# Substitutions in a minibinder against a CdiI immunity protein domain-containing protein

Target, from Actinomycetes: MEVTFAEDYICFRTYPFPGATVHPTGVLPRARIRDADWKAWPPEIRTVTGETLFVPRSQEAELHQFCDRNGIAGHCRPDTWSDLLEPFLDTWFDPDHDRATDERLRQAGVSQEETEEIRERLTPLMKAYNFDSMLWEWVNLNLFDLLSALSGPLVPPGLQATLGDPAVLYVWAMEIADRAR

Starting binder: NKEEQLARLVSKVTKYMSEEDRELLLSYYNSGDFEKAVSLIKYVAFEGPGLSEEKLAEIIKEVKQ

Folding the sequences together gives this model.
Amino acid sequence: MEVTFAEDYICFRTYPFPGATVHPTGVLPRARIRDADWKAWPPEIRTVTGETLFVPRSQEAELHQFCDRNGIAGHCRPDTWSDLLEPFLDTWFDPDHDRATDERLRQAGVSQEETEEIRERLTPLMKAYNFDSMLWEWVNLNLFDLLSALSGPLVPPGLQATLGDPAVLYVWAMEIADRAR
Amino acid sequence: NKEEQLARLVSKVTKYMSEEDRELLLSYYNSGDFEKAVSLIKYVAFEGPGLSEEKLAEIIKEVKQ
């Protein structure tokens, strides 16, 4: 993946996520950028339509300078996908932690019923991504990991296909990620 | 076991990484920060071009054999 920062637009080449507006290649003008989080890992750009785009962590300083030059605000939003994907970690959480996670999800606009539906839907995928690989048991899982599981090489294509159109799933994941703004 | 698999993963991916990324990876691994070590490997593969996601998938498969 290659990201190039111009004066007032960003070029993406070989962007890996089907459904992204810059996939496989695209240009993101400053006018379409709402906010960014260059301290996220990987760094994030959020568009005016609520799409989250990732930037290489090696280009954090370039993103920050681009945002300063163009008057784009830094913004740290709730990590809703990290909260949703907690059950797929190889870590036990006590009931107080689980209640706090549920409250954060509710505040982000994700009811307990919707949380259960999302987690049930994603169980085969996230088990293949994290538990069947065995090497990811020590990581936190977030939106990046979900997108990587949906379309990347760590999950068998046959399993990915059972979830439906990857571009539709991408839009669904983006709406949830940006619900709490 | 899991720790042996991680040690093998770290050993195998370093030849596809820049000197700076190798030093950072080994710093995380040697200090026991395995979450950051594995996260770094994922993001280096995402960025490319040295370590690719396809190459990482190949290495993981090899480590698990």
């Amino acid at each position: 993946m290659e990201v190039t920062f111009a004066e007032d637009y960003i070029c993406f080449r070989t962007y890996p996520f089907p459904g992204a507006t810059v996939h496989p290649t695209g240009v993101l003008p400053r006018a379409r950028i709402r906010d960014a989080d260059w301290k996220a890992w990987p760094p994030e750009i959020r568009t005016v339509t609520g799409e989250t785009l990732f930037v290489p962590r090696s280009q954090e300083a370039e993103l920050h300078q681009f945002c300063d030059r163009n008057g784009i605000a830094g913004h740290c939003r709730p990590d809703t996908w990290s909260d949703l994907l907690e059950p797929f970690l190889d870590t036990w959480f006590d009931p107080d932690h689980d209640r706090a996670t549920d409250e954060r999800l509710r505040q982000a606009g994700v009811s307990q019923e919707e949380t259960e539906e999302i987690r049930e839907r994603l169980t085969p995928l996230m088990k293949a991504y994290n538990f069947d690989s065995m090497l990811w048991e020590w990581v936190n899982l977030n939106l990046f990991d979900l997108l990587s599981a949906l379309s990347g090489p760590l999950v068998p294509p046959g399993l990915q296909a059972t979830l439906g159109d990857p571009a539709v799933l991408y839009v669904w994941a983006m709406e949830i990620a940006d619900r709490a703004r | 076991n899991k720790e042996e698999q991680l040690a093998r993963l770290v050993s195998k991916v370093t030849k596809y990484m820049s000197e700076e990324d190798r030093e950072l990876l080994l710093s995380y691994y040697n200090s026991g920060d395995f979450e950051k070590a594995v996260s770094l490997i994922k993001y280096v593969a995402f960025e490319g071009p040295g370590l690719s996601e396809e190459k990482l998938a190949e290495i993981i498969k090899e480590v698990k054999q």

Binder helix 3 ran across the site, placing Phe46 among target Met1, Pro16, Phe17, Phe54 and Phe144, Tyr43 against target Trp41, and Glu47 beside target Arg57. Binder helix 1 met target Trp138, and helix 4 reached target Leu135 and Pro153.

All structures and binding changes were computed predictions, not measurements. Each mutant was compared with the template, the best design up to that point, which changed only where stated.

## L6D+D21R

L6D+D21R was predicted to bind much more weakly. Binder Leu6 had rested on target Trp138, whereas Asp6 only grazed target Met134. Binder Arg21 lost the salt bridge from Asp21 to target Arg57. Both the missing nonpolar contact and the like charge near that arginine may have contributed.

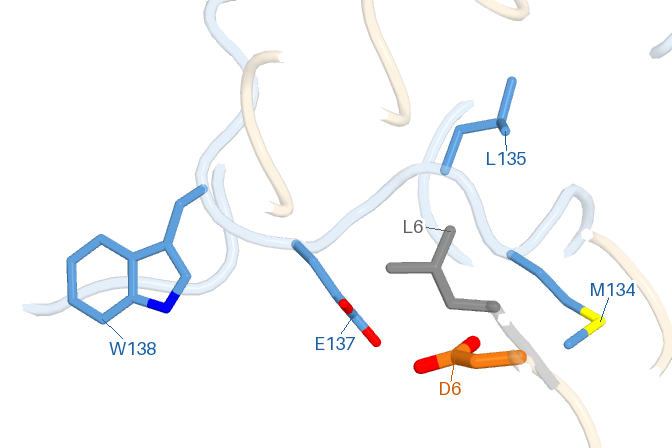
L6D, with the old side chain gray, the new one orange, and target Met134, Leu135, Glu137 and Trp138 blue. Here and below, any dashes link polar atoms that lie close in one sampled model; a bond that most other predictions lack is treated as absent in the text.

## L40P+Y43N+I60M

For L40P+Y43N+I60M, predicted binding was far weaker. Binder Leu40 had contacted target Arg57, binder Tyr43 target Trp41, Pro42 and Phe144, and binder Ile60 target Leu135. The mutant could not be placed reliably, so its contacts were unknown; proline may have disrupted helix 3.

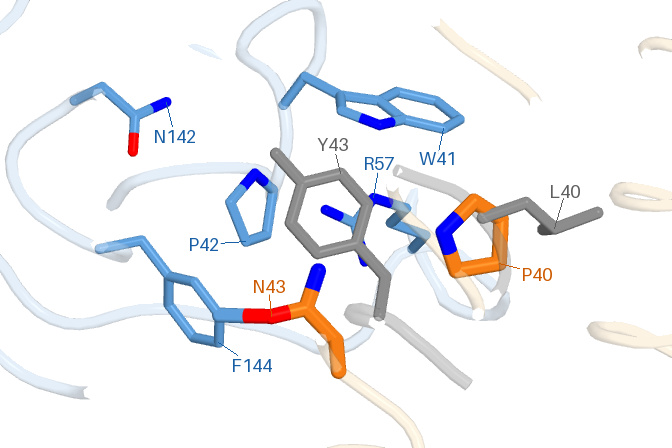
Y43N and L40P with target Trp41, Pro42, Arg57 and Phe144.

## E35I+F46M

E35I+F46M left predicted binding about the same. Binder Ile35 kept target Trp138 but lost Val139. Binder Met46 lost target Phe54, retained the rest of the pocket and formed a backbone hydrogen bond with target Met1, suggesting that a flexible nonpolar chain could stand in for the ring.

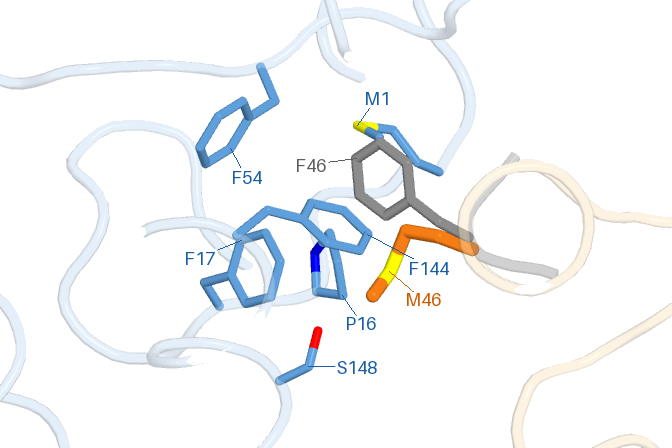
F46M among target Met1, Pro16, Phe17, Phe54 and Phe144.

## F34H+E47M+A57G

The F34H+E47M+A57G mutant was predicted to bind far more weakly. Binder Met47 lay against target Met1, Phe54, Pro56 and Phe144, but lacked the glutamate's hydrogen bonds and salt bridge to target Arg57. The bridge from binder Asp21 also disappeared, and leaving that arginine unpaired was probably costly. Binder His34 kept target Trp138, while binder Gly57 lost target Pro153.

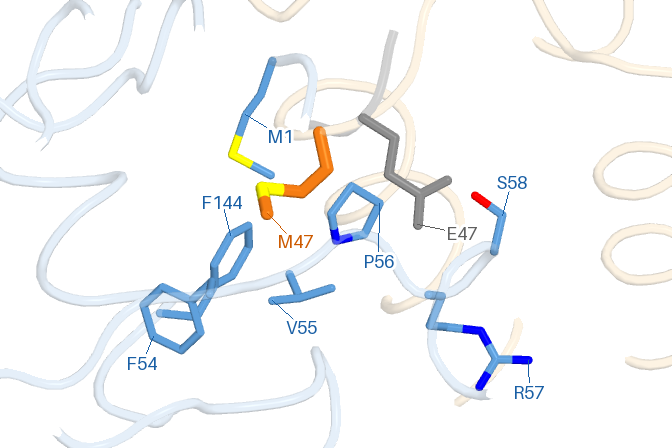
E47M with target Met1, Phe54, Pro56 and Arg57.

## K36T

K36T made no appreciable difference to predicted binding. Binder Thr36 settled against target Trp41, which the lysine had only brushed, but this added contact apparently counted for little.

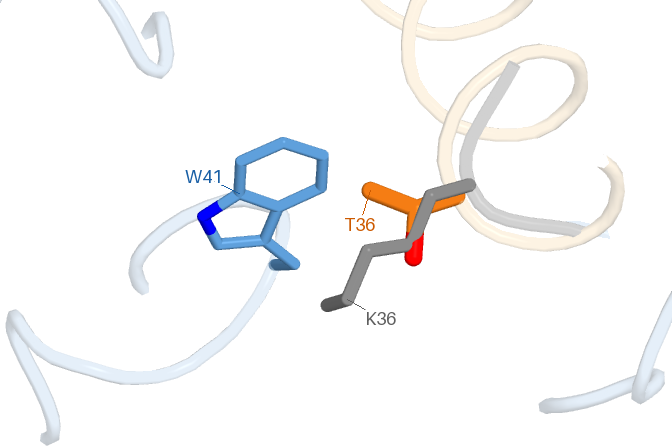
K36T beside target Trp41.

## F46W

F46W was predicted to bind more tightly and became the template. Binder Trp46 kept the phenylalanine's contacts with target Met1, Pro16, Phe17, Phe54 and Phe144 and also reached Val55. The larger indole probably filled this hydrophobic pocket more completely.

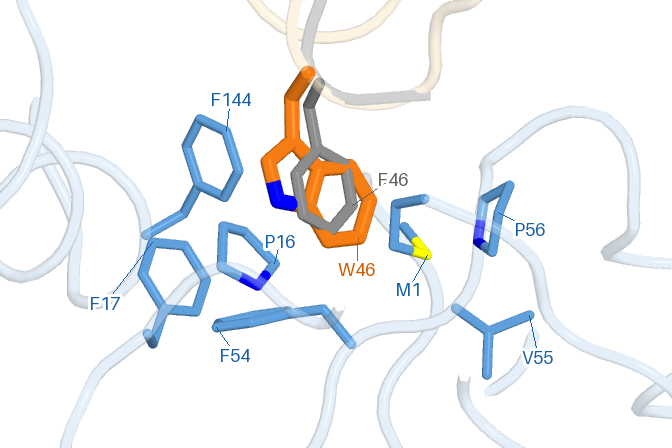
F46W among target Met1, Pro16, Phe17, Phe54, Val55 and Phe144.

## L9Y+K42D

Predicted binding fell sharply with L9Y+K42D. Binder Leu9 had touched target Leu135, and binder Lys42 had lain against target Trp136 while pairing with target Asp145. No dependable model of the complex emerged, but repulsion between the aspartates or crowding by tyrosine could explain the loss.

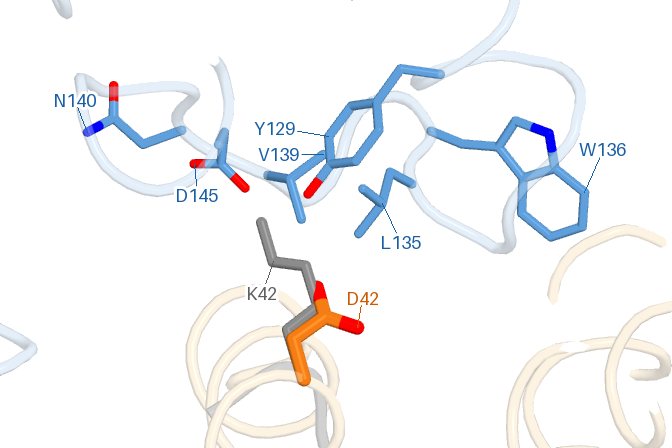
K42D with target Tyr129, Trp136 and Asp145.

## D21E+E54Q+I60F

D21E+E54Q+I60F was predicted to bind more weakly. Although still acidic, binder Glu21 lost the salt bridge to target Arg57, suggesting that length mattered. Binder Phe60 kept target Ser133 but traded Leu135 for Leu154. Binder Gln54 remained peripheral, and binder Ala57 lost target Pro153.

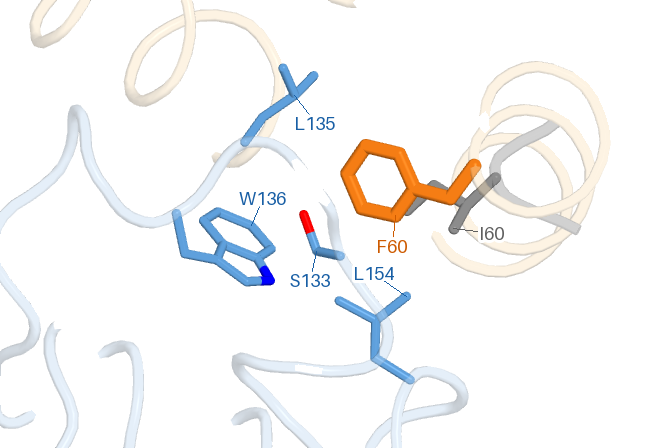
I60F with target Ser133, Leu135 and Leu154.

## D21N+E35S

With D21N+E35S, predicted binding was essentially unchanged. Binder Asn21 replaced the salt bridge to target Arg57 with a hydrogen bond, which apparently sufficed. Binder Ser35 gave up packing against target Trp138 and Val139, and hydrogen-bonded to the target backbone at Trp138 instead of Asn140.

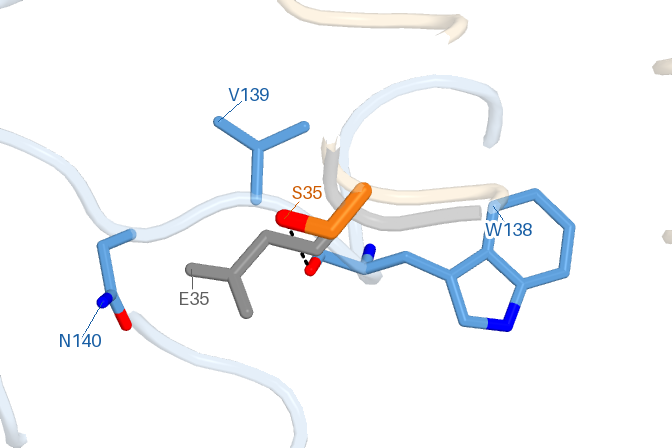
E35S with target Trp138, Val139 and Asn140.

## V44E+W46L

Much weaker binding was predicted for V44E+W46L. Binder Leu46 retained target Met1 and Phe144 but lost Pro16, Phe17, Phe54 and Val55. Binder Glu44 gained a salt bridge to target Arg57, which the valine had scarcely reached, but this seemingly could not offset an underfilled pocket.

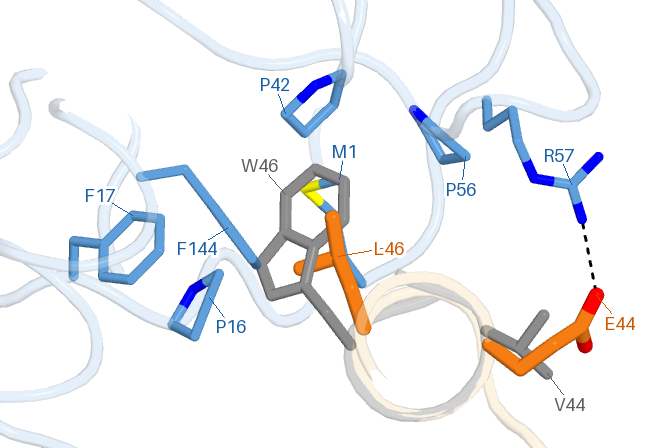
W46L and V44E with target Met1, Pro16, Phe17, Arg57 and Phe144.

## K36R+V38I+L40M

K36R+V38I+L40M was predicted to bind more tightly, and all three substitutions joined F46W in the template. Binder Arg36 leaned on target Trp41, binder Ile38 exchanged target Trp136 for Trp138 while keeping Val139, and binder Met40 stayed against target Arg57. The new side chains may have covered these surfaces better, though none was tested alone.

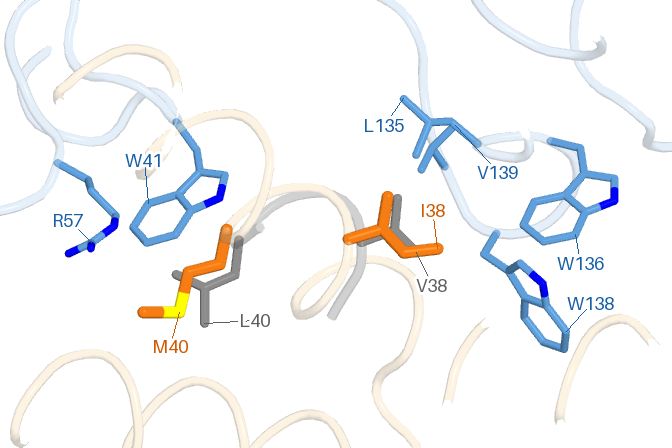
V38I and L40M with target Trp41, Arg57, Trp138 and Val139.

## F34L+E53A+A57I

F34L+E53A+A57I greatly weakened predicted binding. Binder Glu53 and Ala57 had both rested on target Pro153; their replacements only skimmed it (Ala53) or met target Leu154 instead (Ile57). Binder Leu34 kept target Trp138, but binder Glu3 and Glu35 lost it, hinting at a wider shift in fit.

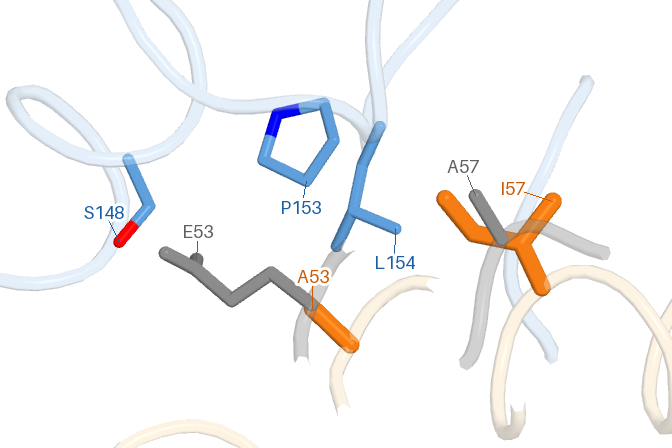
A57I and E53A with target Ser148, Pro153 and Leu154.

## E3H+M40Q+E54D

The E3H+M40Q+E54D mutant was predicted to bind more weakly. Binder Gln40 hydrogen-bonded to target Arg57, where methionine had packed, and binder Asp21 and Glu47 both lost their salt bridges to it. The glutamine may have diverted the arginine. Binder His3 and Asp54 made much the same contacts as their predecessors.

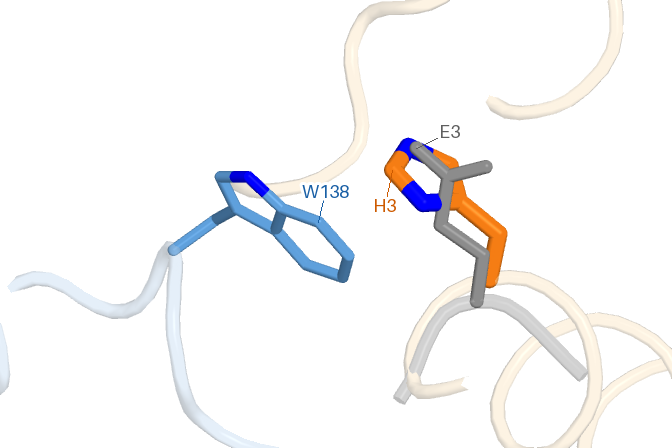
E3H beside target Trp138.

## E47D+E54S

E47D+E54S was predicted to bind much more weakly. Binder Asp47 kept target Pro56 but lost the polar contacts with target Met1 and Arg57, probably because it was one methylene shorter. Binder Ser54, like the glutamate before it, hardly reached target Pro153.

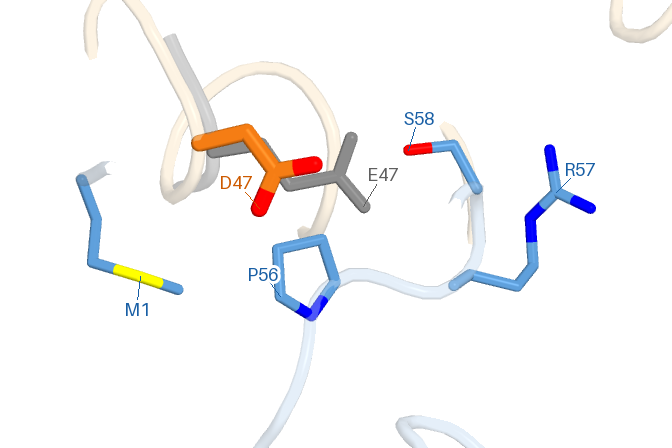
E47D with target Met1, Pro56 and Arg57.

## I38V+E47F+K64L

For I38V+E47F+K64L, the prediction was far weaker binding. Binder Phe47 lay against target Met1, Phe54 and Pro56, but target Arg57 lost both salt bridges. Binder Trp46 also lost target Met1 and Val55, perhaps crowded by the new ring. Binder Val38 kept the isoleucine's partners, while binder Leu64 gave up a hydrogen bond to the backbone of target Asp132.

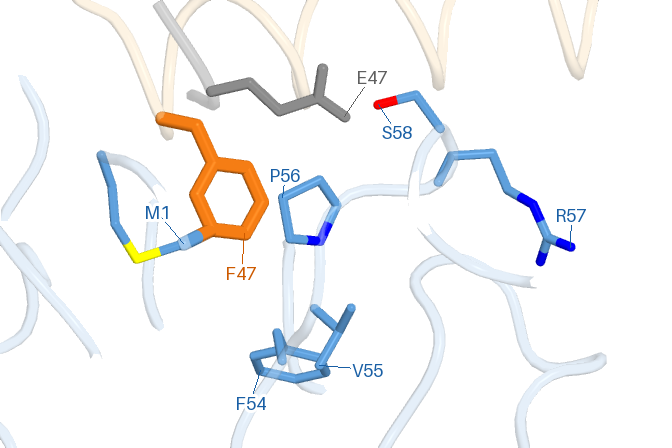
E47F with target Met1, Phe54, Pro56 and Arg57.

## S11E+Y43I

Tighter binding was predicted for S11E+Y43I, which became the template. Binder Ile43 lost the tyrosine's hydrogen bond to the target Trp41 backbone but still contacted target Trp41, Pro42, Arg57 and Phe144. Binder Ser39 now hydrogen-bonded to target Trp41, and binder Trp46 reached target Pro42, suggesting that helix 3 sat more snugly. Binder position 11 had no persistent target contact before or after, although an indirect contribution remained possible.

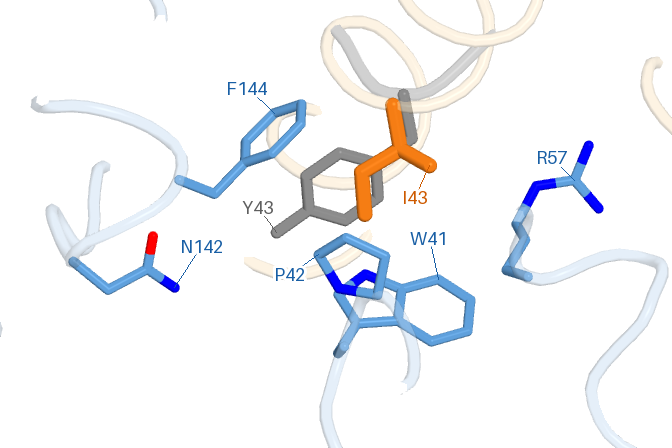
Y43I with target Trp41, Pro42, Arg57 and Phe144.

## D21H+I38V+L56I

D21H+I38V+L56I was predicted to bind far more weakly. Target Arg57 lost its salt bridges from binder positions 21 and 47, and the smaller binder Val38 lost target Trp138 and only grazed Val139. Either change could have mattered. Binder position 56 remained without a lasting target contact.

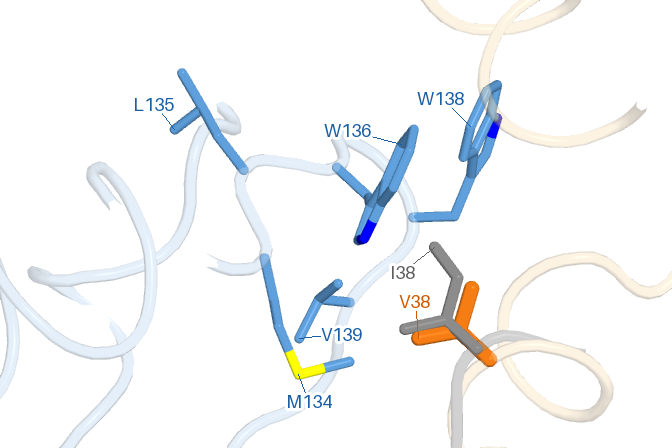
I38V with target Trp136, Trp138 and Val139.

## K2A

K2A was predicted to bind about as tightly as the template. Binder Ala2 still touched target Trp138 but lost the contact with target Glu137 and the salt bridge to target Asp90, which thus appeared dispensable.

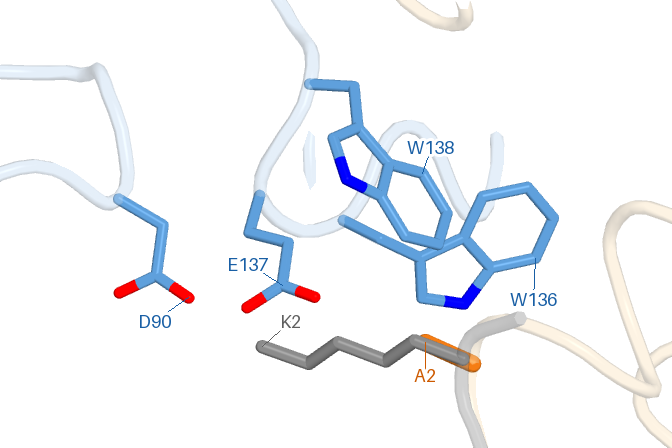
K2A with target Asp90, Glu137 and Trp138.

## S11E+K36R+V38I+L40M+Y43I+F46W

The best design carried these six substitutions and was predicted to bind far more tightly than the starting binder, with a confidently modelled interface.

Final binder: NKEEQLARLVEKVTKYMSEEDRELLLSYYNSGDFERAISMIKIVAWEGPGLSEEKLAEIIKEVKQ

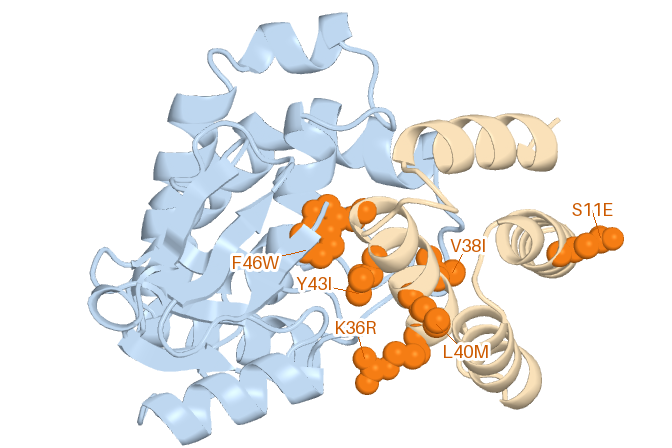
The final complex, with the target pale blue, the binder pale orange and the substituted side chains as orange spheres.

The predictions favored an interface carried by binder helix 3. Its clearest preference was a large hydrophobic side chain at position 46, ideally tryptophan, in the pocket around target Phe17, Phe54 and Phe144. Combined substitutions further supported binder Ile43 and Arg36 against target Trp41, binder Ile38 against target Trp138 and Val139, and a nonpolar binder Met40. Target Arg57 was best served by binder Glu47 together with aspartate or asparagine at position 21, and target Asp145 by binder Lys42. Binder positions 2 and 35 tolerated change.

With the caveat that each came alongside other substitutions, the predictions disfavored shortening binder Glu47 or making it nonpolar, reversing charge at binder position 21 or 42, and placing leucine at 46 or proline within helix 3. They also disfavored giving up the packing around target Trp138 and Pro153.